Designing a minibinder against CpcT/CpeT 3

The target is chromophore lyase CpcT/CpeT 3 from Synechococcus sp.

Target sequence: MSVSPQLAQLATWMAGHFNNLHQAIAEPVWFANIHVYQCPLPWSVFQGIGFYVEQLYDIYPDQPYRQRVIHLFETPDGIRIQNYALGSPEAYKCAGRDLGKLASLAAAELELLPGCAVQVEWTGSCYRGRSVPGKGCIVERKGRTTYLYSEFEIGADYFHSLDQGRDPETDQVVWGSLSGPFRFVKKQDFSCYLPRWS

Starting binder sequence: MSMSLEEYNKLLEEVGDIVLDMLEAGEDSKDVREKAVNMLFDDPSEKYRADHALRILIAEWLKNKDSGKKSRKEWRELIVKLFKSWQPEFY

Here is the predicted structure of the unmutated complex.
Amino acid sequence: MSVSPQLAQLATWMAGHFNNLHQAIAEPVWFANIHVYQCPLPWSVFQGIGFYVEQLYDIYPDQPYRQRVIHLFETPDGIRIQNYALGSPEAYKCAGRDLGKLASLAAAELELLPGCAVQVEWTGSCYRGRSVPGKGCIVERKGRTTYLYSEFEIGADYFHSLDQGRDPETDQVVWGSLSGPFRFVKKQDFSCYLPRWS
Amino acid sequence: MSMSLEEYNKLLEEVGDIVLDMLEAGEDSKDVREKAVNMLFDDPSEKYRADHALRILIAEWLKNKDSGKKSRKEWRELIVKLFKSWQPEFY
Repeated sequence: MSVSPQLAQLATWMAGHFNNLHQAIAEPVWFANIHVYQCPLPWSVFQGIGFYVEQLYDIYPDQPYRQRVIHLFETPDGIRIQNYALGSPEAYKCAGRDLGKLASLAAAELELLPGCAVQVEWTGSCYRGRSVPGKGCIVERKGRTTYLYSEFEIGADYFHSLDQGRDPETDQVVWGSLSGPFRFVKKQDFSCYLPRWS
Repeated sequence: MSMSLEEYNKLLEEVGDIVLDMLEAGEDSKDVREKAVNMLFDDPSEKYRADHALRILIAEWLKNKDSGKKSRKEWRELIVKLFKSWQPEFY
């Protein structure tokens, strides 16, 4: 199955280990030192491009606070990224530093997260993503229902992400990125682990 | 019983005032952070984020408290902003 030049480029740029140490040094109150691993999955998981995504604080490298699987695919309006939860995330903990753990990951372990998708567009120099409309990505926190709003920008060696939980009735920001986006730099390239598709 | 957005924001302001009251009373940073974090959060990653950020903000408060550059209200607003600030990408 063929992959468009834009989808291939986006996957190449997303495949990696990213970190915001420079930002955590400059603005330590507002930005913790975070590692993001976006690890290519076997083609067979989606019959397409997928990633295991793991996020963690630098000082707790064995306790990721977020583990997800994403599927990248084309639509008439651009590229879409669909989020999935893992049924057994413990099995894949720390796979960002041991990618061989992902060889056995199968689609049957995944639960689609309705409304938790991002639409991606080429800007002429980078890709920009934004949460699909409809307020469907629900996050419960302290008995409050919020919807997730996300924006990102990704280039060849960087990934900037702004994520907010918003009140469904007022759209007011309840929690999240209040001092601008997290500005990650690619520290390690994983594009060599992408499955062959041509 | 769910908390309204207005009640939540008021709780954050009240905890911010508690932080400042304890700091002005000379309480140790660890005790101040533990009190505030446990009043607001149950999840360990939320606790870590808030504790880490608050430790740094308290150090800035101690360094600058006699400078007159920020009012108590402005410090409370920073503390509340800190409580609302979270880790990237949350699905």

All structures and binding effects described here are computed predictions, not measurements.

Trial 1. Glu89His, in the binder's C-terminal loop, comes out ahead of the starting design in the prediction and is kept. Glutamate forms a salt bridge with target Arg66 but also lies against target Asp163. Histidine instead rests against the target's Tyr65, Arg66 and Leu148, and the neighbouring binder backbone gains hydrogen bonds. Removing a negative charge beside an aspartate may help outweigh the lost bridge.

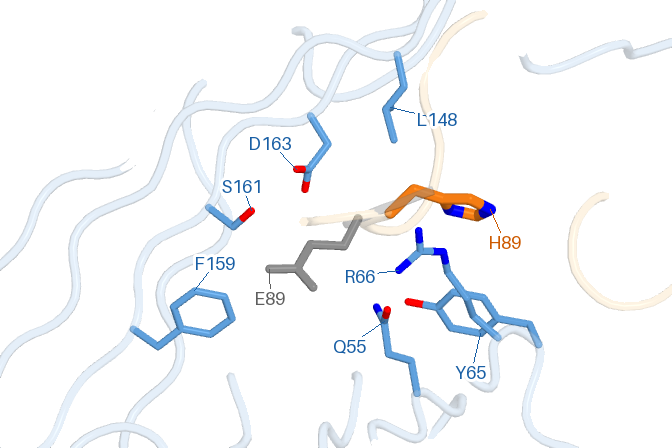
Glu89His, with the old side chain gray, the new one orange, and target residues including Tyr65, Arg66 and Asp163 blue. Dashes in these pictures mark polar contacts in a single prediction; the description keeps to bonds found in a majority of the models.

Trial 2. With Ser45His, in binder helix 3, computed binding goes up, and the mutation is carried forward. Serine touches only target Tyr57. Histidine also reaches the target's Tyr60, Gln63 and Tyr65 and hydrogen-bonds to the Gln63 backbone. A polar ring plausibly suits this patch because it can both lie against tyrosines and satisfy a backbone group.

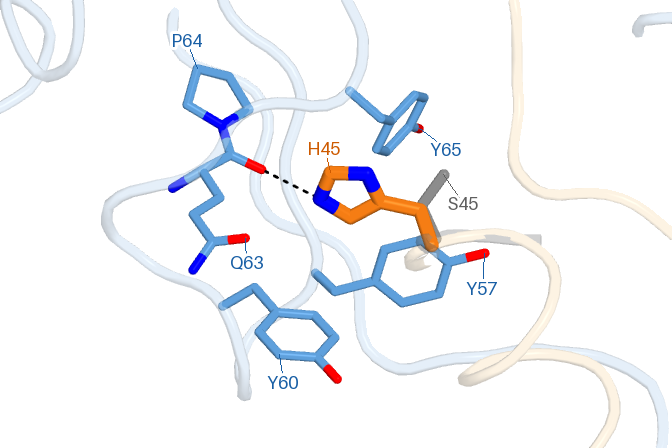
Ser45His among target Tyr57, Tyr60, Gln63 and Tyr65.

Trial 3. His89Phe + Phe90Glu makes the modelled interaction weaker and is dropped. The binder shifts: residue 89 leaves target Arg66 and Trp175 for Tyr57, Gln63 and Pro64, while staying on Tyr65. Residue 90 gives up packing against target Val36, Gln55, Phe159 and Ser161 and bonds to the Tyr65 backbone. Neither mutation can be blamed separately.

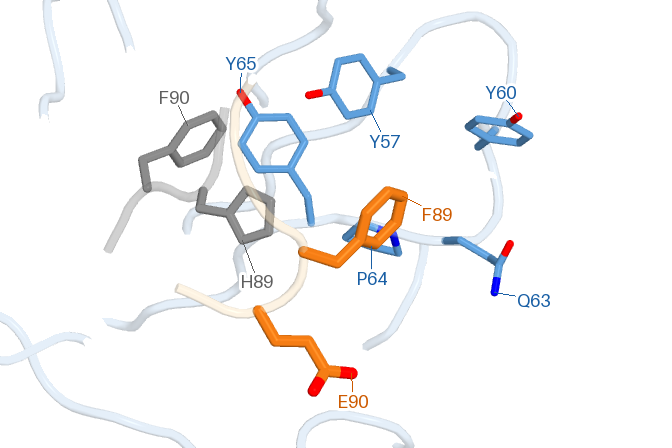
His89Phe + Phe90Glu near target Tyr57, Gln63, Pro64 and Tyr65, with the old binder laid onto the new pose.

Trial 4. His45Phe + Pro88Val comes out behind the best design so far in the prediction and is set aside. Phenylalanine covers the same target tyrosines but cannot make histidine's hydrogen bond. In the loop, valine touches target Arg66 and Trp175, whereas proline sits against the hydrophobic Ile34, Phe182 and Phe184. Either change could account for the decline.

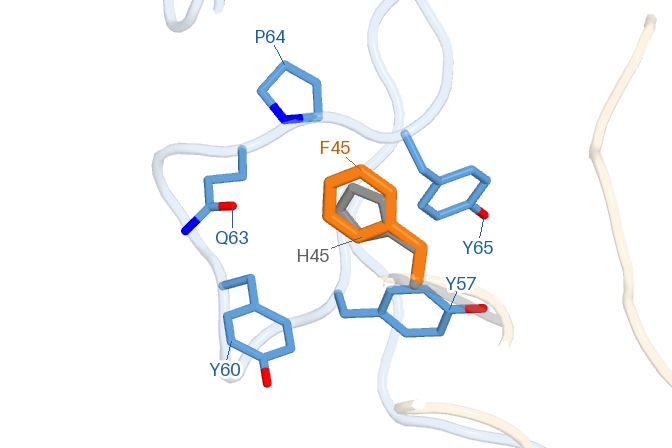
His45Phe beside target Tyr57, Tyr60, Gln63 and Tyr65.

Trial 5. Ala53Ser, in helix 3, leaves computed binding about the same, so alanine stays. Serine keeps the contact with target Val29 and adds a hydrogen bond to its backbone. A hydroxyl must give up water to make such a bond, which may explain the lack of net gain.

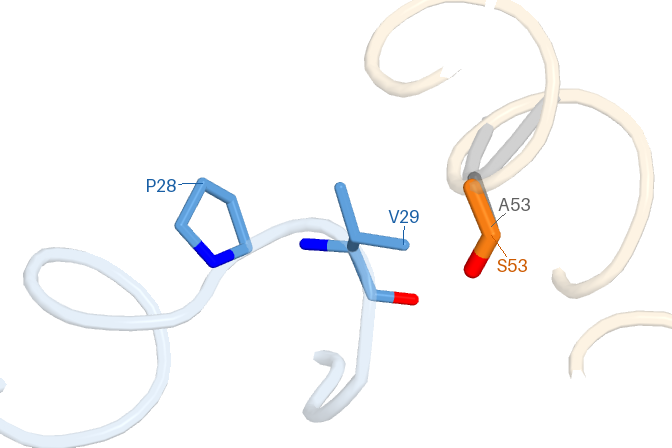
Ala53Ser next to target Pro28 and Val29.

Trial 6. After Ile56Val, further along helix 3, the modelled interaction probably gets weaker, and isoleucine is retained. Both side chains touch target Pro28 and Val29, so the contacts offer no clear explanation. The smaller valine may cover this nonpolar spot less fully.

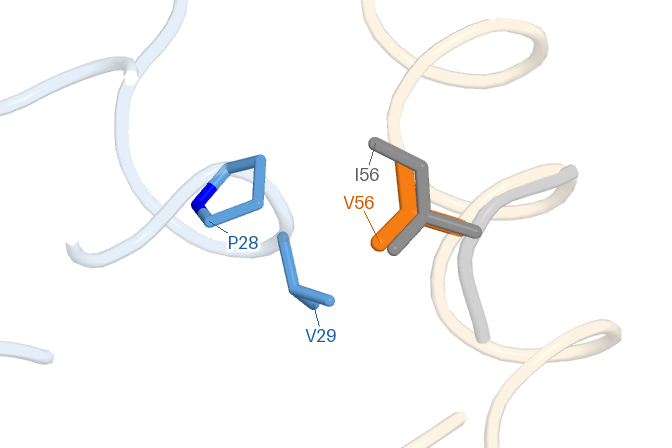
Ile56Val against target Pro28 and Val29.

Trial 7. Trp86Val + Gln87Pro + Phe90Asn comes out ahead in the prediction, and all three loop mutations are kept. Trp86 lies against target Arg141 and Trp175, and Gln87 against target Tyr57 and Tyr65. Their replacements both hydrogen-bond to Arg141 through the backbone, with proline now covering Trp175. Asn90 trades phenylalanine's packing for hydrogen bonds with target Tyr65, Gln67 and Arg68. The loop seems to find a better polar fit, perhaps steadied by proline, but the credit belongs to the set.

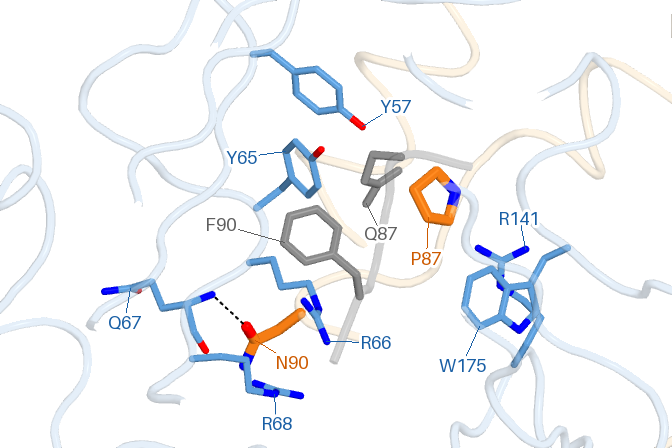
Phe90Asn and Gln87Pro near target Tyr65, Arg68, Arg141 and Trp175, with the old binder laid onto the new pose.

Trial 8. Ile56Tyr comes out level in the prediction and is not adopted here. Tyrosine meets the same target residues as isoleucine, Pro28 and Val29. This target loop apparently has room for a ring without rewarding the extra bulk.

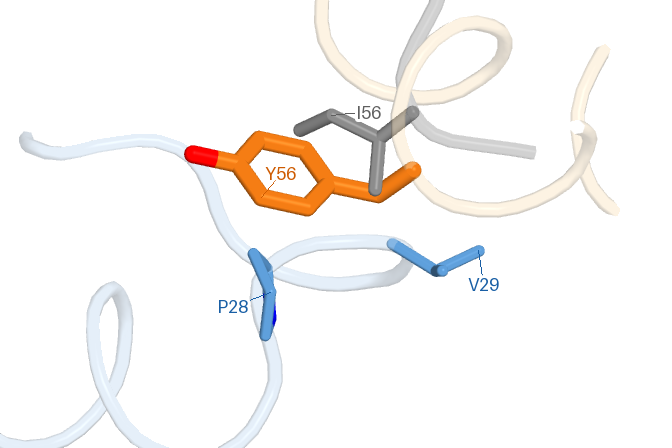
Ile56Tyr beside target Pro28 and Val29.

Trial 9. With Leu40Glu + Leu78Met, computed binding hardly moves, and both leucines stay. In helix 2, residue 40 keeps its backbone hydrogen bond to target Lys142, and glutamate leans on that lysine without forming a salt bridge. In helix 4, methionine only grazes target Trp30, where leucine makes fuller contact. The effects may be small or may cancel.

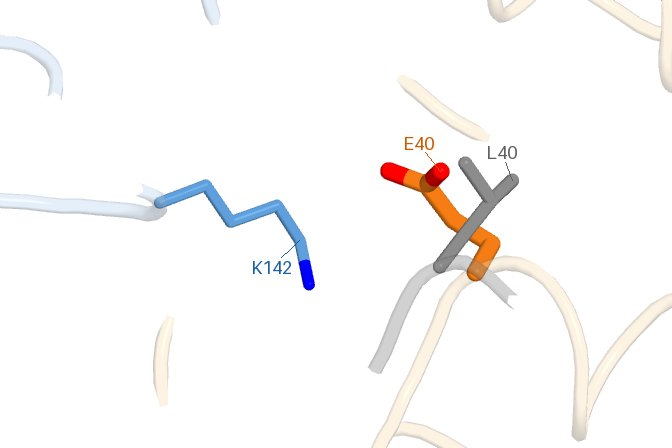
Leu40Glu next to target Lys142.

Trial 10. Ile56Tyr + Leu82Val makes the modelled interaction slightly stronger, and both are carried forward. Residue 56 still meets target Pro28 and Val29, and residue 82, in helix 4, still meets target Trp30. Binder His52 gains contacts with target Pro28 and Ala32. Since Ile56Tyr alone is neutral, the small gain likely depends on valine, alone or with tyrosine, perhaps through a subtle reseating of the helices.

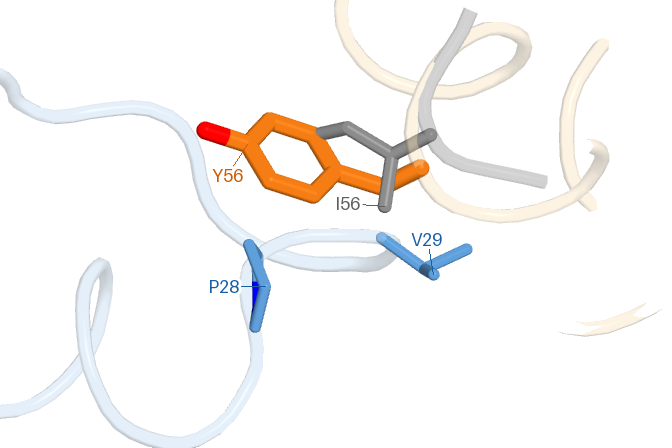
Ile56Tyr with target Pro28 and Val29.

Trial 11. Tyr48Glu, in helix 3, sends computed binding down and is dropped. Tyrosine spans the target's Tyr57, Ile59 and Tyr60, while glutamate holds only Tyr60. The likely cost is lost aromatic packing, together with a charge placed against a largely nonpolar surface.

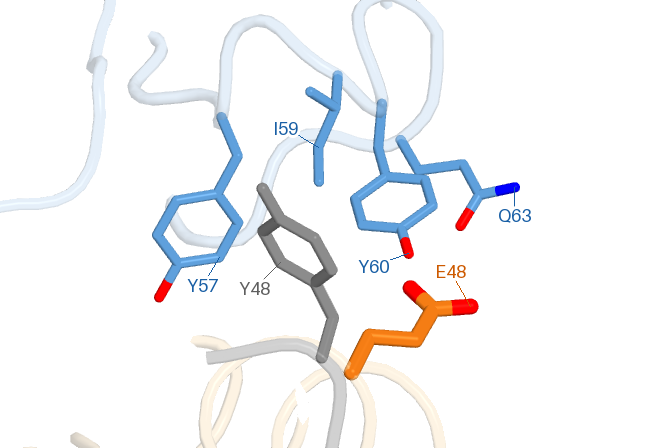
Tyr48Glu facing target Tyr57, Ile59 and Tyr60.

Trial 12. His45Ile + Arg49His + Ala53Ser roughly ties with the best design so far in the prediction and is not kept. Ile45 loses the hydrogen bond to target Gln63 but packs against it and target Tyr57 and Tyr60. Residue 49 switches its hydrogen bond from the target's Trp30 backbone to Tyr57, and Ser53 bonds to target Val29. These exchanges along helix 3 may balance out.

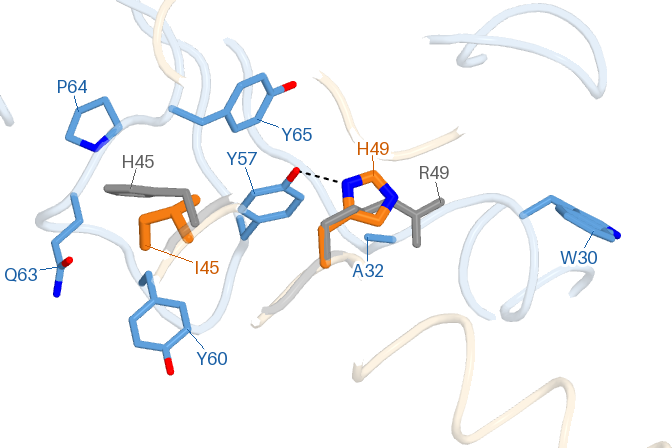
His45Ile and Arg49His among target Trp30, Tyr57, Tyr60 and Gln63.

Trial 13. His89Ile leaves the modelled interaction essentially unchanged, so histidine stays. Both side chains rest on target Tyr65. In this version of the loop, the position seems to need no chemistry peculiar to histidine.

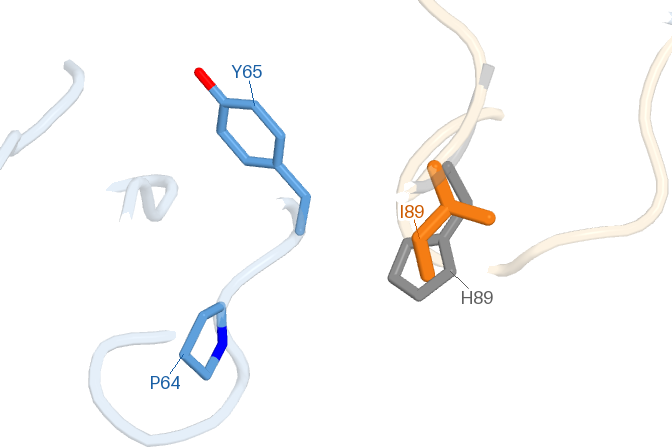
His89Ile beside target Pro64 and Tyr65.

Trial 14. Val82Trp comes out behind in the prediction, and valine is retained. Despite its size, tryptophan scarcely reaches target Trp30, which valine contacts. Binder Glu46 also loses its salt bridge to target Arg141, and binder His45 its hydrogen bond to target Gln63. Bulk here may disturb how neighbouring helix 3 sits.

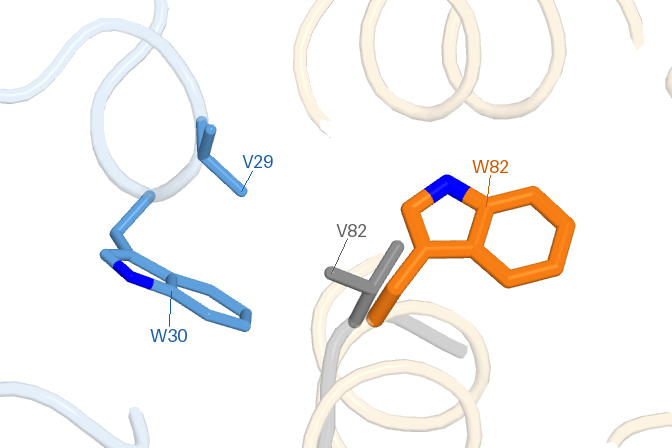
Val82Trp near target Val29 and Trp30.

Trial 15. With Asn90Asp, computed binding holds about steady, and asparagine stays. Aspartate preserves the backbone-mediated bonds with target Tyr65, Gln67 and Arg68, and turns the side-chain hydrogen bond to Arg68 into a salt bridge. The shared geometry appears to matter more than the charge.

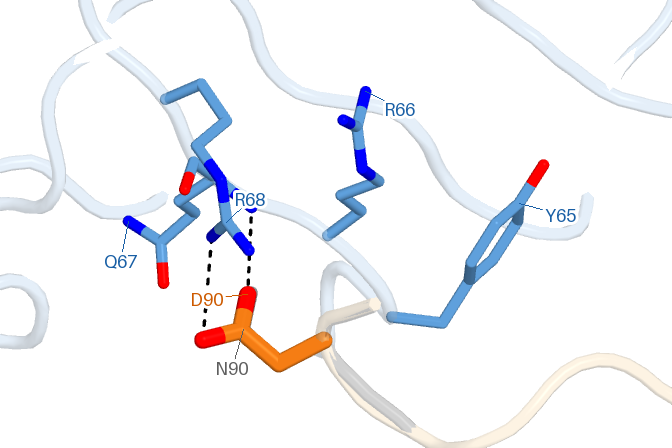
Asn90Asp alongside target Tyr65, Arg66, Gln67 and Arg68.

The best design overall is that of trial 10, which comes out far ahead of the start in the prediction and has a confidently modelled interface. It carries Ser45His + Ile56Tyr + Leu82Val + Trp86Val + Gln87Pro + Glu89His + Phe90Asn.

Final binder sequence: MSMSLEEYNKLLEEVGDIVLDMLEAGEDSKDVREKAVNMLFDDPHEKYRADHALRYLIAEWLKNKDSGKKSRKEWRELIVKVFKSVPPHNY

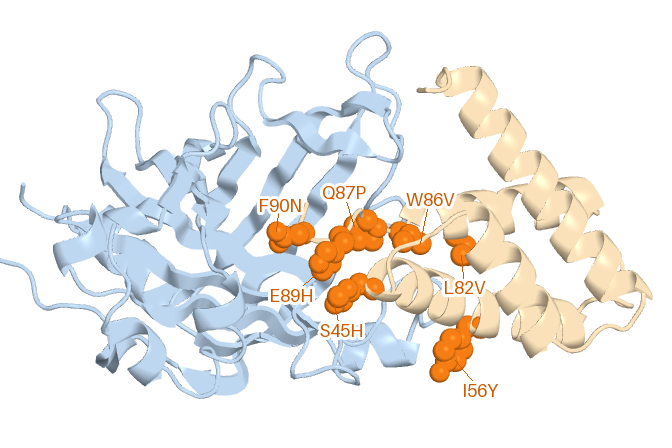
The whole final complex, with the target pale blue, the binder pale orange, and side chains that differ from the start as orange spheres.

The predictions favor a binder that covers the target's tyrosine-rich patch, from Tyr57 to Tyr65, with an aromatic side chain at binder position 48 and something larger than serine, such as histidine, at 45. They favor isoleucine or tyrosine at 56, against target Pro28 and Val29, and a compact hydrophobic residue at 82, against target Trp30. In the binder's C-terminal loop, they favor Val86, Pro87 and Asn90 together, engaging target Arg141, Trp175 and the strand around Arg68. Aspartate serves equally at 90, and either histidine or isoleucine suits 89.

Predicted binding argues against glutamate at 48 or 89, tryptophan at 82 and probably valine at 56, as well as the pairs His89Phe + Phe90Glu and His45Phe + Pro88Val. An added hydrogen bond or salt bridge does not by itself ensure a computed gain on this surface.